# Editing a helical minibinder against acyl carrier protein

A conserved serine, which carries the phosphopantetheine arm of acyl carrier protein, marked one edge of the site on this target. Beside it lay a patch of leucines and phenylalanines bordered by acidic residues. The binder was an 80-residue miniprotein that met this surface with two helices.

Target sequence: MSSETDPDPAVADRLERFIRHEGRVAPSDSDFDRQVDLFSAGYLDSLGLLHLITYLEQDFGVVLDDEAFIDPDFVTIDGMSRLISRALRLVGPETQADVAR

Starting binder: DRRERRRRELRRLLRRILRRVERIMPLIDQKLERYERRAGRAGDDDDDDDDEALVRFLKTMYALFDDAYDVLVAALAAAD

Here is the predicted structure of the unmutated complex.
Amino acid sequence: MSSETDPDPAVADRLERFIRHEGRVAPSDSDFDRQVDLFSAGYLDSLGLLHLITYLEQDFGVVLDDEAFIDPDFVTIDGMSRLISRALRLVGPETQADVAR
Amino acid sequence: DRRERRRRELRRLLRRILRRVERIMPLIDQKLERYERRAGRAGDDDDDDDDEALVRFLKTMYALFDDAYDVLVAALAAAD
């Protein structure tokens, strides 16, 4: 299994913080994790989807291809992190090093 | 005025996202058409469960984007 299929922990950490705030996930919610389908479970709705798209563009600086939004990976934090990491890798090592700083 | 600049920036952002939603929804429809056609042709084998799950996912995403479209239109109207 190549490293490009593993979620980047830093990306996943940032996504989780955003989604916990956006979805008002209770600290005691033991059903929430990085593998739950955020939309089917009700943590995000259509407004949450719009906020998420905006967050990805403005905070991560990543514009995902339209096809990413219809990839089943998109609906989980781990899957979304893989999609973001893949997109960041296409930008090149210099850009990724700047983001890591 | 900084308030008007911020409102114009918000409108520009909302319109950009709206155009993205308008591009994504036809892609979902095209993919649904292909997979629904495959599921019908493939018959009754166990592999149909994977196609059915993908169809269910795509229908869910379509409904989310369709609702998002309405939210964006309302938000643009309110930004005036």

All structures and effects on binding described here were computed by a prediction model, and none was measured in a laboratory.

Binder helix 1 initially set arginines against target E57 and D66, while helix 2 covered the hydrophobic patch beside the serine, target S46. Each step edited the best design so far, called the reference. Below, residues belong to the binder unless labelled as the target's.

Step 1. L13T/I24T/A68H altered both helices. L13 had grazed target T54 and Q58, I24 had rested on target D66 and F69, and A68 on target L50. Predicted affinity fell sharply, and the edits were dropped. The binder could no longer be placed reliably, so no new contacts could be read. Histidine may have crowded a space suited to alanine.

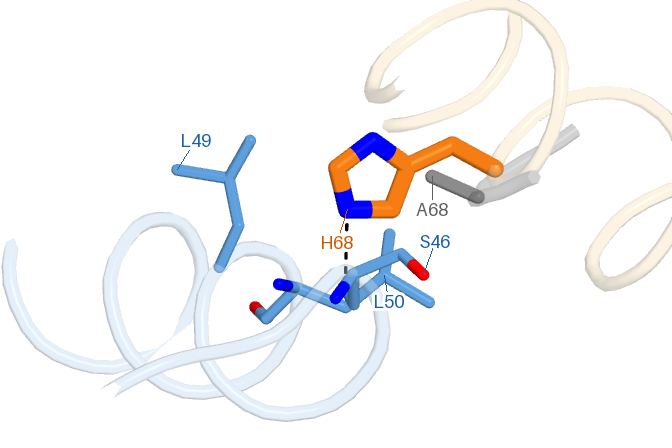
A68H is shown near target S46, L49 and L50, with the old side chain gray, the new one orange and target residues blue. Here and below, any dashes link polar atoms that lie close in one sampled model; the discussion ignores those that don't recur across predictions.

Step 2. L58V/F65L/D67H changed helix 2, where F65 had lain against target L49 and F69, while L58 and D67 had brushed target I70 and S46, respectively. The predicted loss was large, and the reference stood. V58 and H67 engaged those partners more closely, but L65 reached only target L49. Losing the aromatic contact probably outweighed the additions.

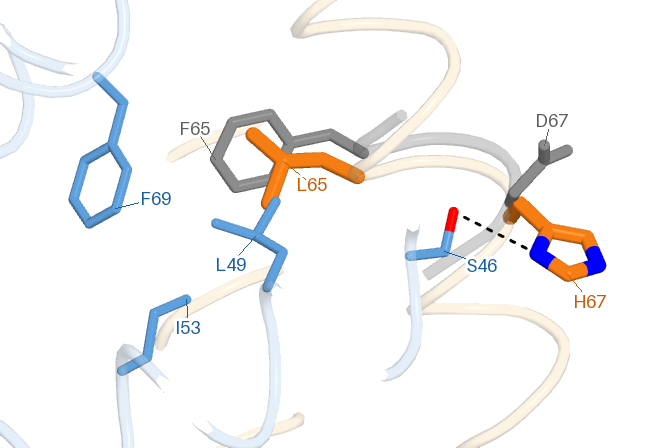
F65L and D67H are shown with target S46, L49 and F69.

Step 3. I17P/R20Q edited helix 1. I17 had skimmed target L50 and T54, whereas R20 had formed salt bridges with target E57 and D66, hydrogen-bonded to the target L64 backbone and touched target F69. Predicted binding was weaker, so neither edit was kept. Q20 retained only the contact with target F69. Lost charge pairing and helix distortion by proline were both plausible causes.

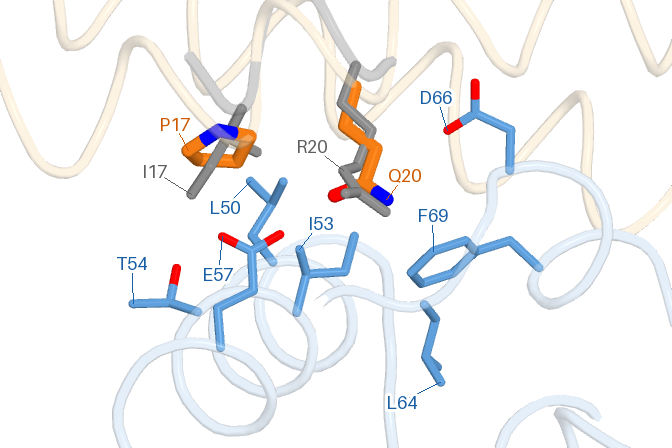
R20Q and I17P appear with target E57, D66 and F69.

Step 4. L13G/R16K/L72Y replaced the peripheral L13, the arginine paired with target E57, and a helix 2 leucine resting on target L50. The modelled interaction got weaker, and the set was discarded. Y72 still met target L50, but K16 lost the salt bridge and L64 its backbone hydrogen bond to target S46. Lysine's shorter reach and glycine's flexibility may have contributed.

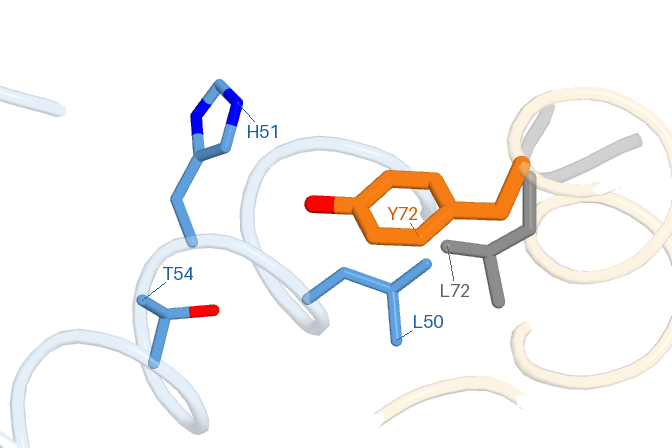
L72Y is drawn beside target L50, H51 and T54.

Step 5. L27Y/I28Y/F65A exchanged helix 1 residues lying on target D66 and I70, along with the ring against target L49 and F69. Predicted affinity fell steeply, leaving the reference in place. Y28 gained a hydrogen bond to the target F69 backbone, but A65 scarcely reached target L49. As in step 2, removing the ring probably left hydrophobic surface poorly covered.

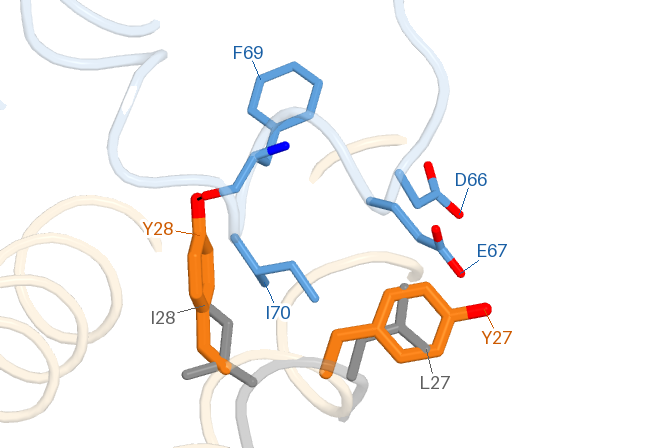
I28Y and L27Y are shown with target D66, F69 and I70.

Step 6. L13H/V71I changed one residue in each helix: L13 had grazed target T54 and Q58, and V71 had touched target L50. Predicted affinity rose, and this design became the reference. H13 sat against target T54 and hydrogen-bonded to it, while I71 spread across target S46, L47 and L50. A polar partner for threonine, a larger hydrophobic side chain beside the leucines, or both could explain the gain.

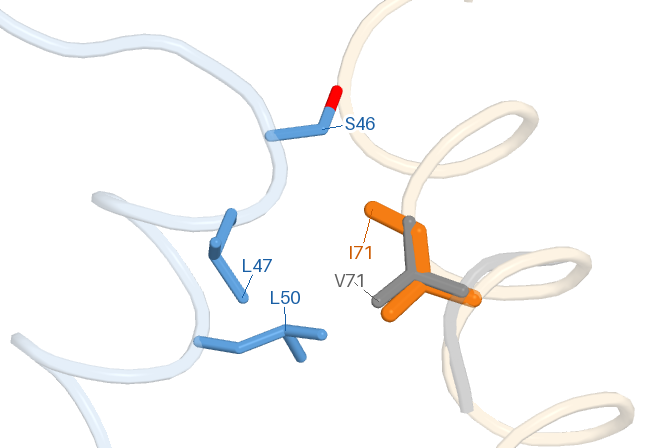
V71I appears with target S46, L47 and L50.

Step 7. R16I/M61L replaced the arginine bridging to target E57 and the helix 2 methionine touching target F74. The pair was predicted to be harmful and was set aside. I16 made no lasting contact, and L61 met target I70 instead of F74. Both the charge and methionine's long, flexible reach may have mattered.

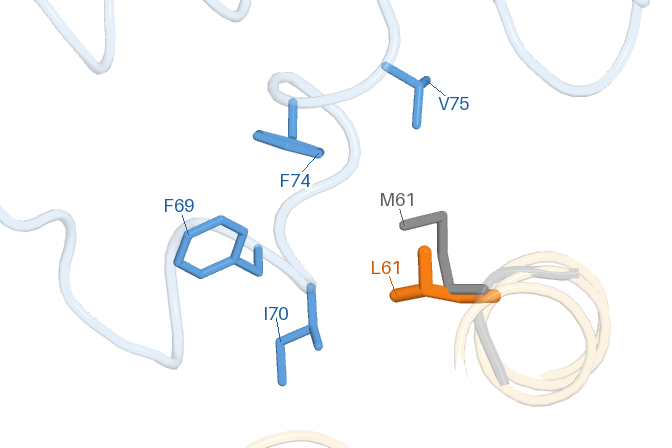
M61L is drawn with target I70, F74 and V75.

Step 8. L58Y/L64W enlarged two helix 2 residues. L58 had brushed target I70, and L64 had lain on target F39 and D45, with its backbone bonded to target S46. Predicted binding was weaker, and the reference stood. Y58 settled on target I70 and W64 on target F39 and V75, but F57 lost target I70 and D71, and M61 lost target F74. The bulky rings apparently displaced their neighbours.

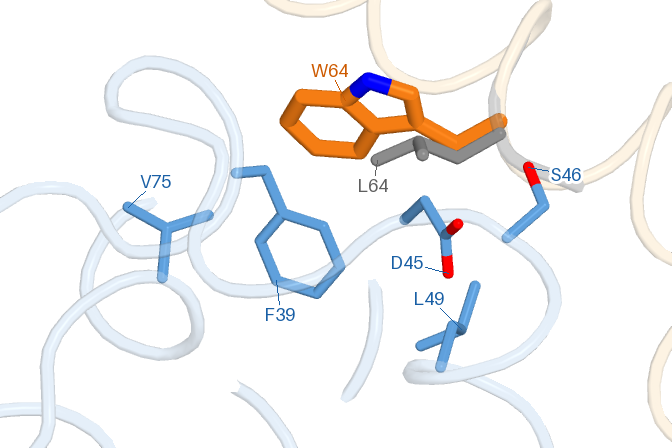
L64W is shown near target F39, D45, S46 and V75.

Step 9. A63Y/L64H/D67Q changed the leucine on target F39 and D45 and two neighbours that had skimmed target S46. Predicted affinity stayed about level, so the edits were not adopted. H64 kept leucine's partners and added hydrogen bonding to target S46, against which Q67 also settled. The cost of stripping water from polar groups may have offset the new bonds.

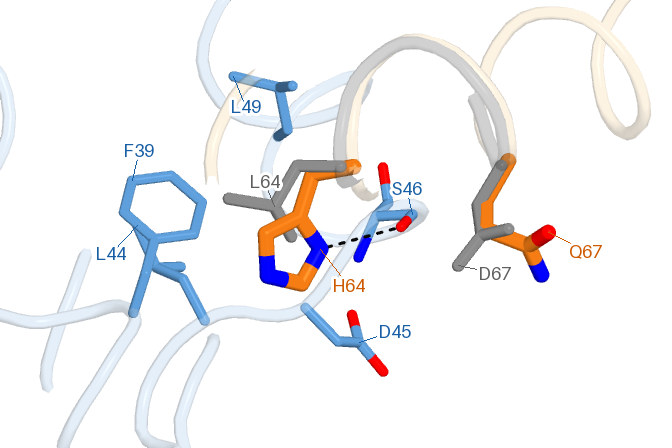
L64H and D67Q appear with target F39, D45 and S46.

Step 10. H13N/L72K replaced the histidine bonded to target T54 and a leucine on target L50. The modelled interaction got much weaker, and both edits were dropped. N13 only grazed target Q58, and although K72 still touched target L50, I71 lost target S46 and L47. The missing hydrogen bond and a charge beside hydrophobic surface were likely liabilities.

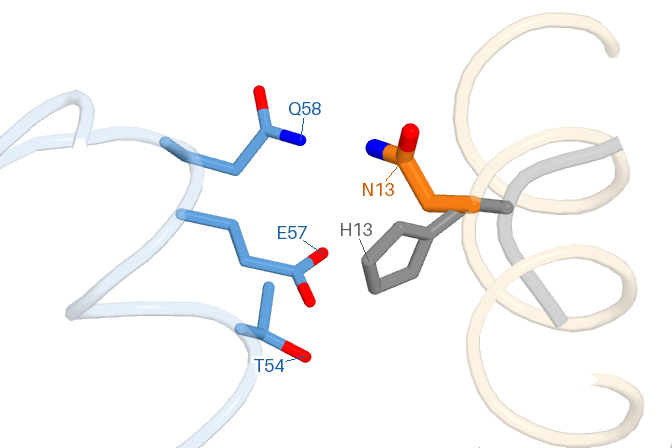
H13N is drawn with target T54, E57 and Q58.

Step 11. I17F/M61F put rings where I17 had skimmed target L50, I53 and E57, and M61 had met target F74. A predicted loss followed, and the reference remained. F17 lay against target L50 and I53, and F61 against target F39, F74 and V75. These broader contacts did not explain the result.

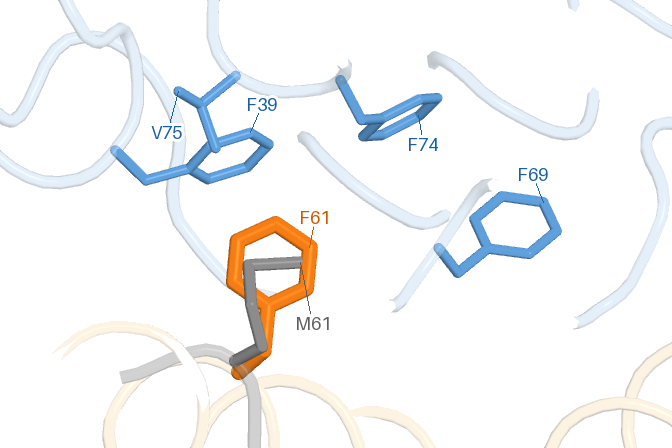
M61F is shown with target F39, F74 and V75.

Step 12. F57W/A63S/L72S edited helix 2, where F57 had covered target I70, D71, P72 and V75, A63 had brushed target S46, and L72 had rested on target L50. Predicted affinity fell, and nothing was kept. W57 and S63 preserved the earlier contacts, but S72 hardly reached target L50, suggesting that lost hydrophobic cover contributed.

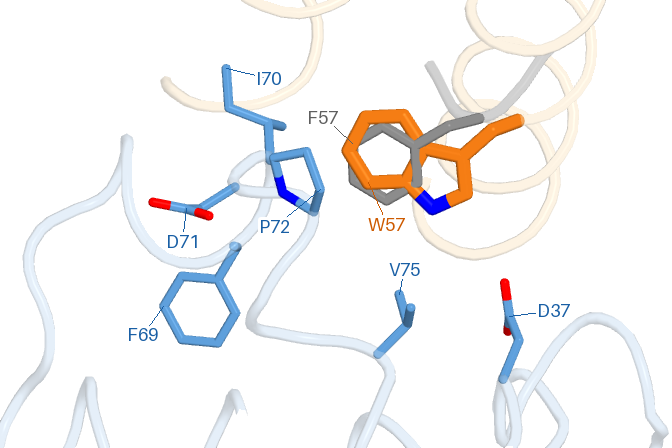
F57W appears with target I70, D71, P72 and V75.

Step 13. I24V/L58I exchanged aliphatic residues: I24 had lain on target D66 and F69, and L58 had grazed target I70. The pair was predicted to be harmless but offered no clear gain, so the reference stood. V24 kept the same partners, and I58 met target I70 more fully. Similar hydrophobic side chains seemed to serve about equally well.

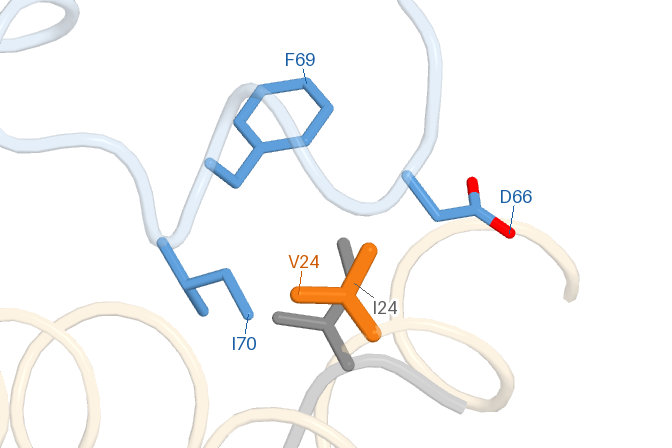
I24V is drawn beside target D66, F69 and I70.

Step 14. H13Y/L58S/L72H replaced the hydrogen-bond partner of target T54, the leucine near target I70 and a leucine on target L50. Predicted binding was far weaker, and the set was discarded. Y13 lost the hydrogen bond and S58 made no stable contact, although H72 still touched target L50. The R16 salt bridge and the L64 backbone bond also disappeared, suggesting a wider shift in the interface.

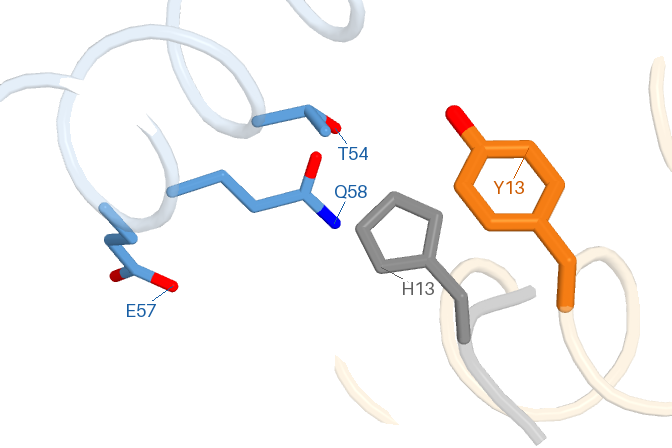
H13Y is shown with target T54, E57 and Q58.

Step 15. R23L/F57Y changed a helix 1 arginine paired with target D66 and the ring covering target I70, D71, P72 and V75. The modelled interaction got weaker, so neither edit advanced. Y57 kept its partners and added a hydrogen bond to the target D71 backbone, but L23 scarcely reached target D66. The lost salt bridge was the likelier cause.

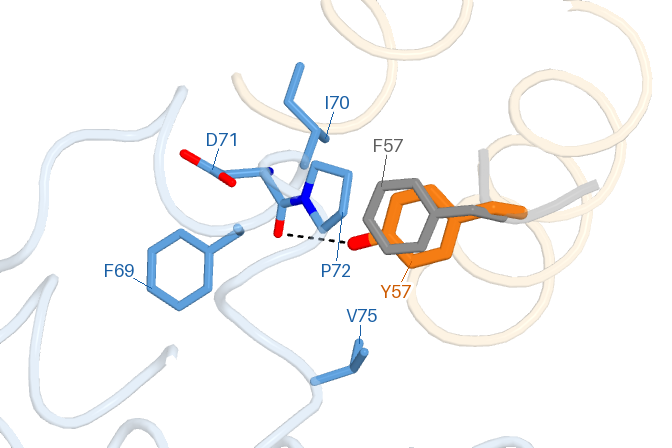
F57Y appears beside target I70, D71, P72 and V75.

Step 16. L64F/F65L/A68S altered helix 2, where L64 had touched target F39 and D45, F65 target L49 and F69, and A68 target L50. The combination was predicted to be harmful and was dropped. F64 preserved leucine's contacts and S68 bonded to the target S46 backbone, but L65 again missed target F69, which probably contributed to the loss.

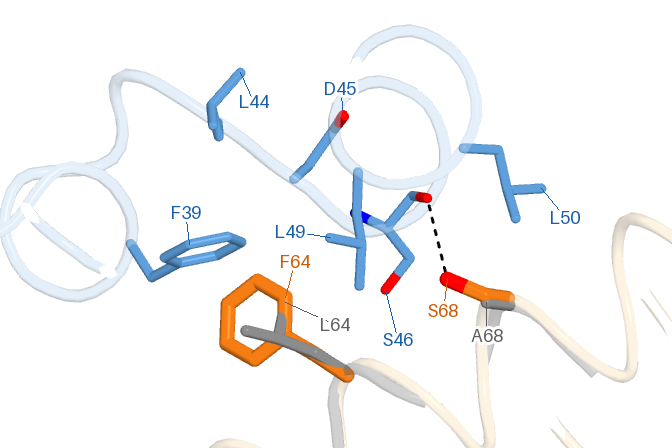
L64F and A68S are drawn with target F39, D45, S46 and L50.

Step 17. L27K/I28M/A63S changed the helix 1 residues resting on target D66 and I70, plus the alanine near target S46. Predicted binding was essentially unchanged, and the reference was retained. K27 formed a salt bridge with target D66, M28 spanned target F69 and I70, and L58 settled on target I70. With R20 and R23 already pairing with that aspartate, another positive charge perhaps added little.

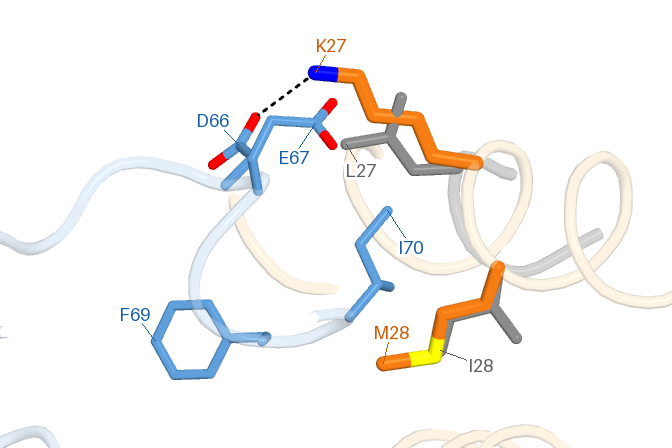
L27K and I28M are shown with target D66, F69 and I70.

Step 18. D49E/L54M/V55I edited the early part of helix 2, where L54 had grazed target P72 and the others had made no lasting contact. The result was a predicted gain, and all three edits entered the reference. M54 lay against target P72 and L58 against target I70, while E49 and I55 stayed off the interface. Methionine's reach toward the proline ring was a plausible cause, though it was not tested alone.

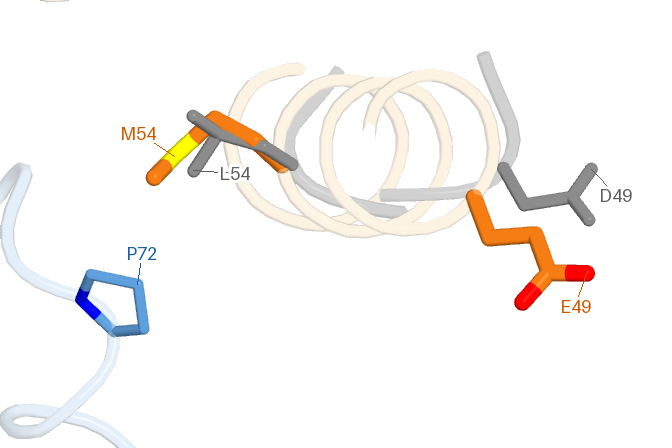
L54M and D49E are shown with target P72.

The best design overall came from step 18 and carried L13H/D49E/L54M/V55I/V71I. Its predicted binding was stronger than that of the starting binder, and its interface was modelled with confidence.

Final binder: DRRERRRRELRRHLRRILRRVERIMPLIDQKLERYERRAGRAGDDDDDEDDEAMIRFLKTMYALFDDAYDILVAALAAAD

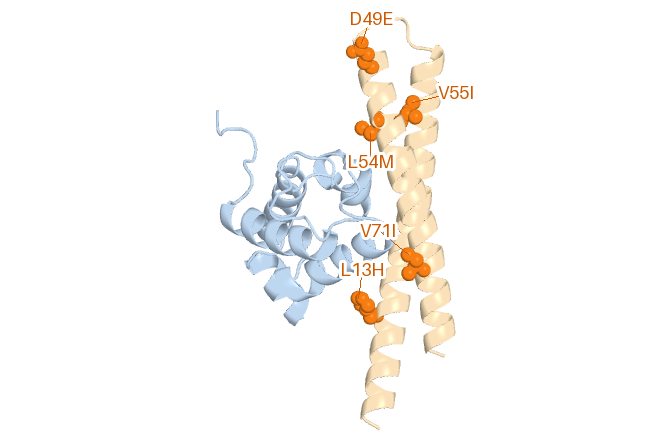
The whole final complex is shown with the target pale blue, the binder pale orange and the side chains that differ from the start as orange spheres.

Because edits always came in groups, the preferences at single positions remain inferences. On helix 1, the predictions favored arginines at 16, 20 and 23 facing target E57 and D66, histidine at 13 bonding to target T54, and an aliphatic residue at 24. On helix 2, they favored a fitted hydrophobic face: M54 and F57 around target P72, M61 on target F74, and F65 against target L49 and F69. Around target L50, they favored a small A68 with aliphatic I71 and L72. Position 64 accommodated leucine or histidine, with its backbone bonded to target S46.

The predictions disfavored sets that removed those arginines or the F65 ring, replaced H13 or M61, put polar groups at 72, or introduced proline or glycine into helix 1. No set that added a larger aromatic residue at 57, 58, 61 or 64 gave a predicted gain. What they favored was modest extension at the edges of the site, with the central packing and salt bridges left intact.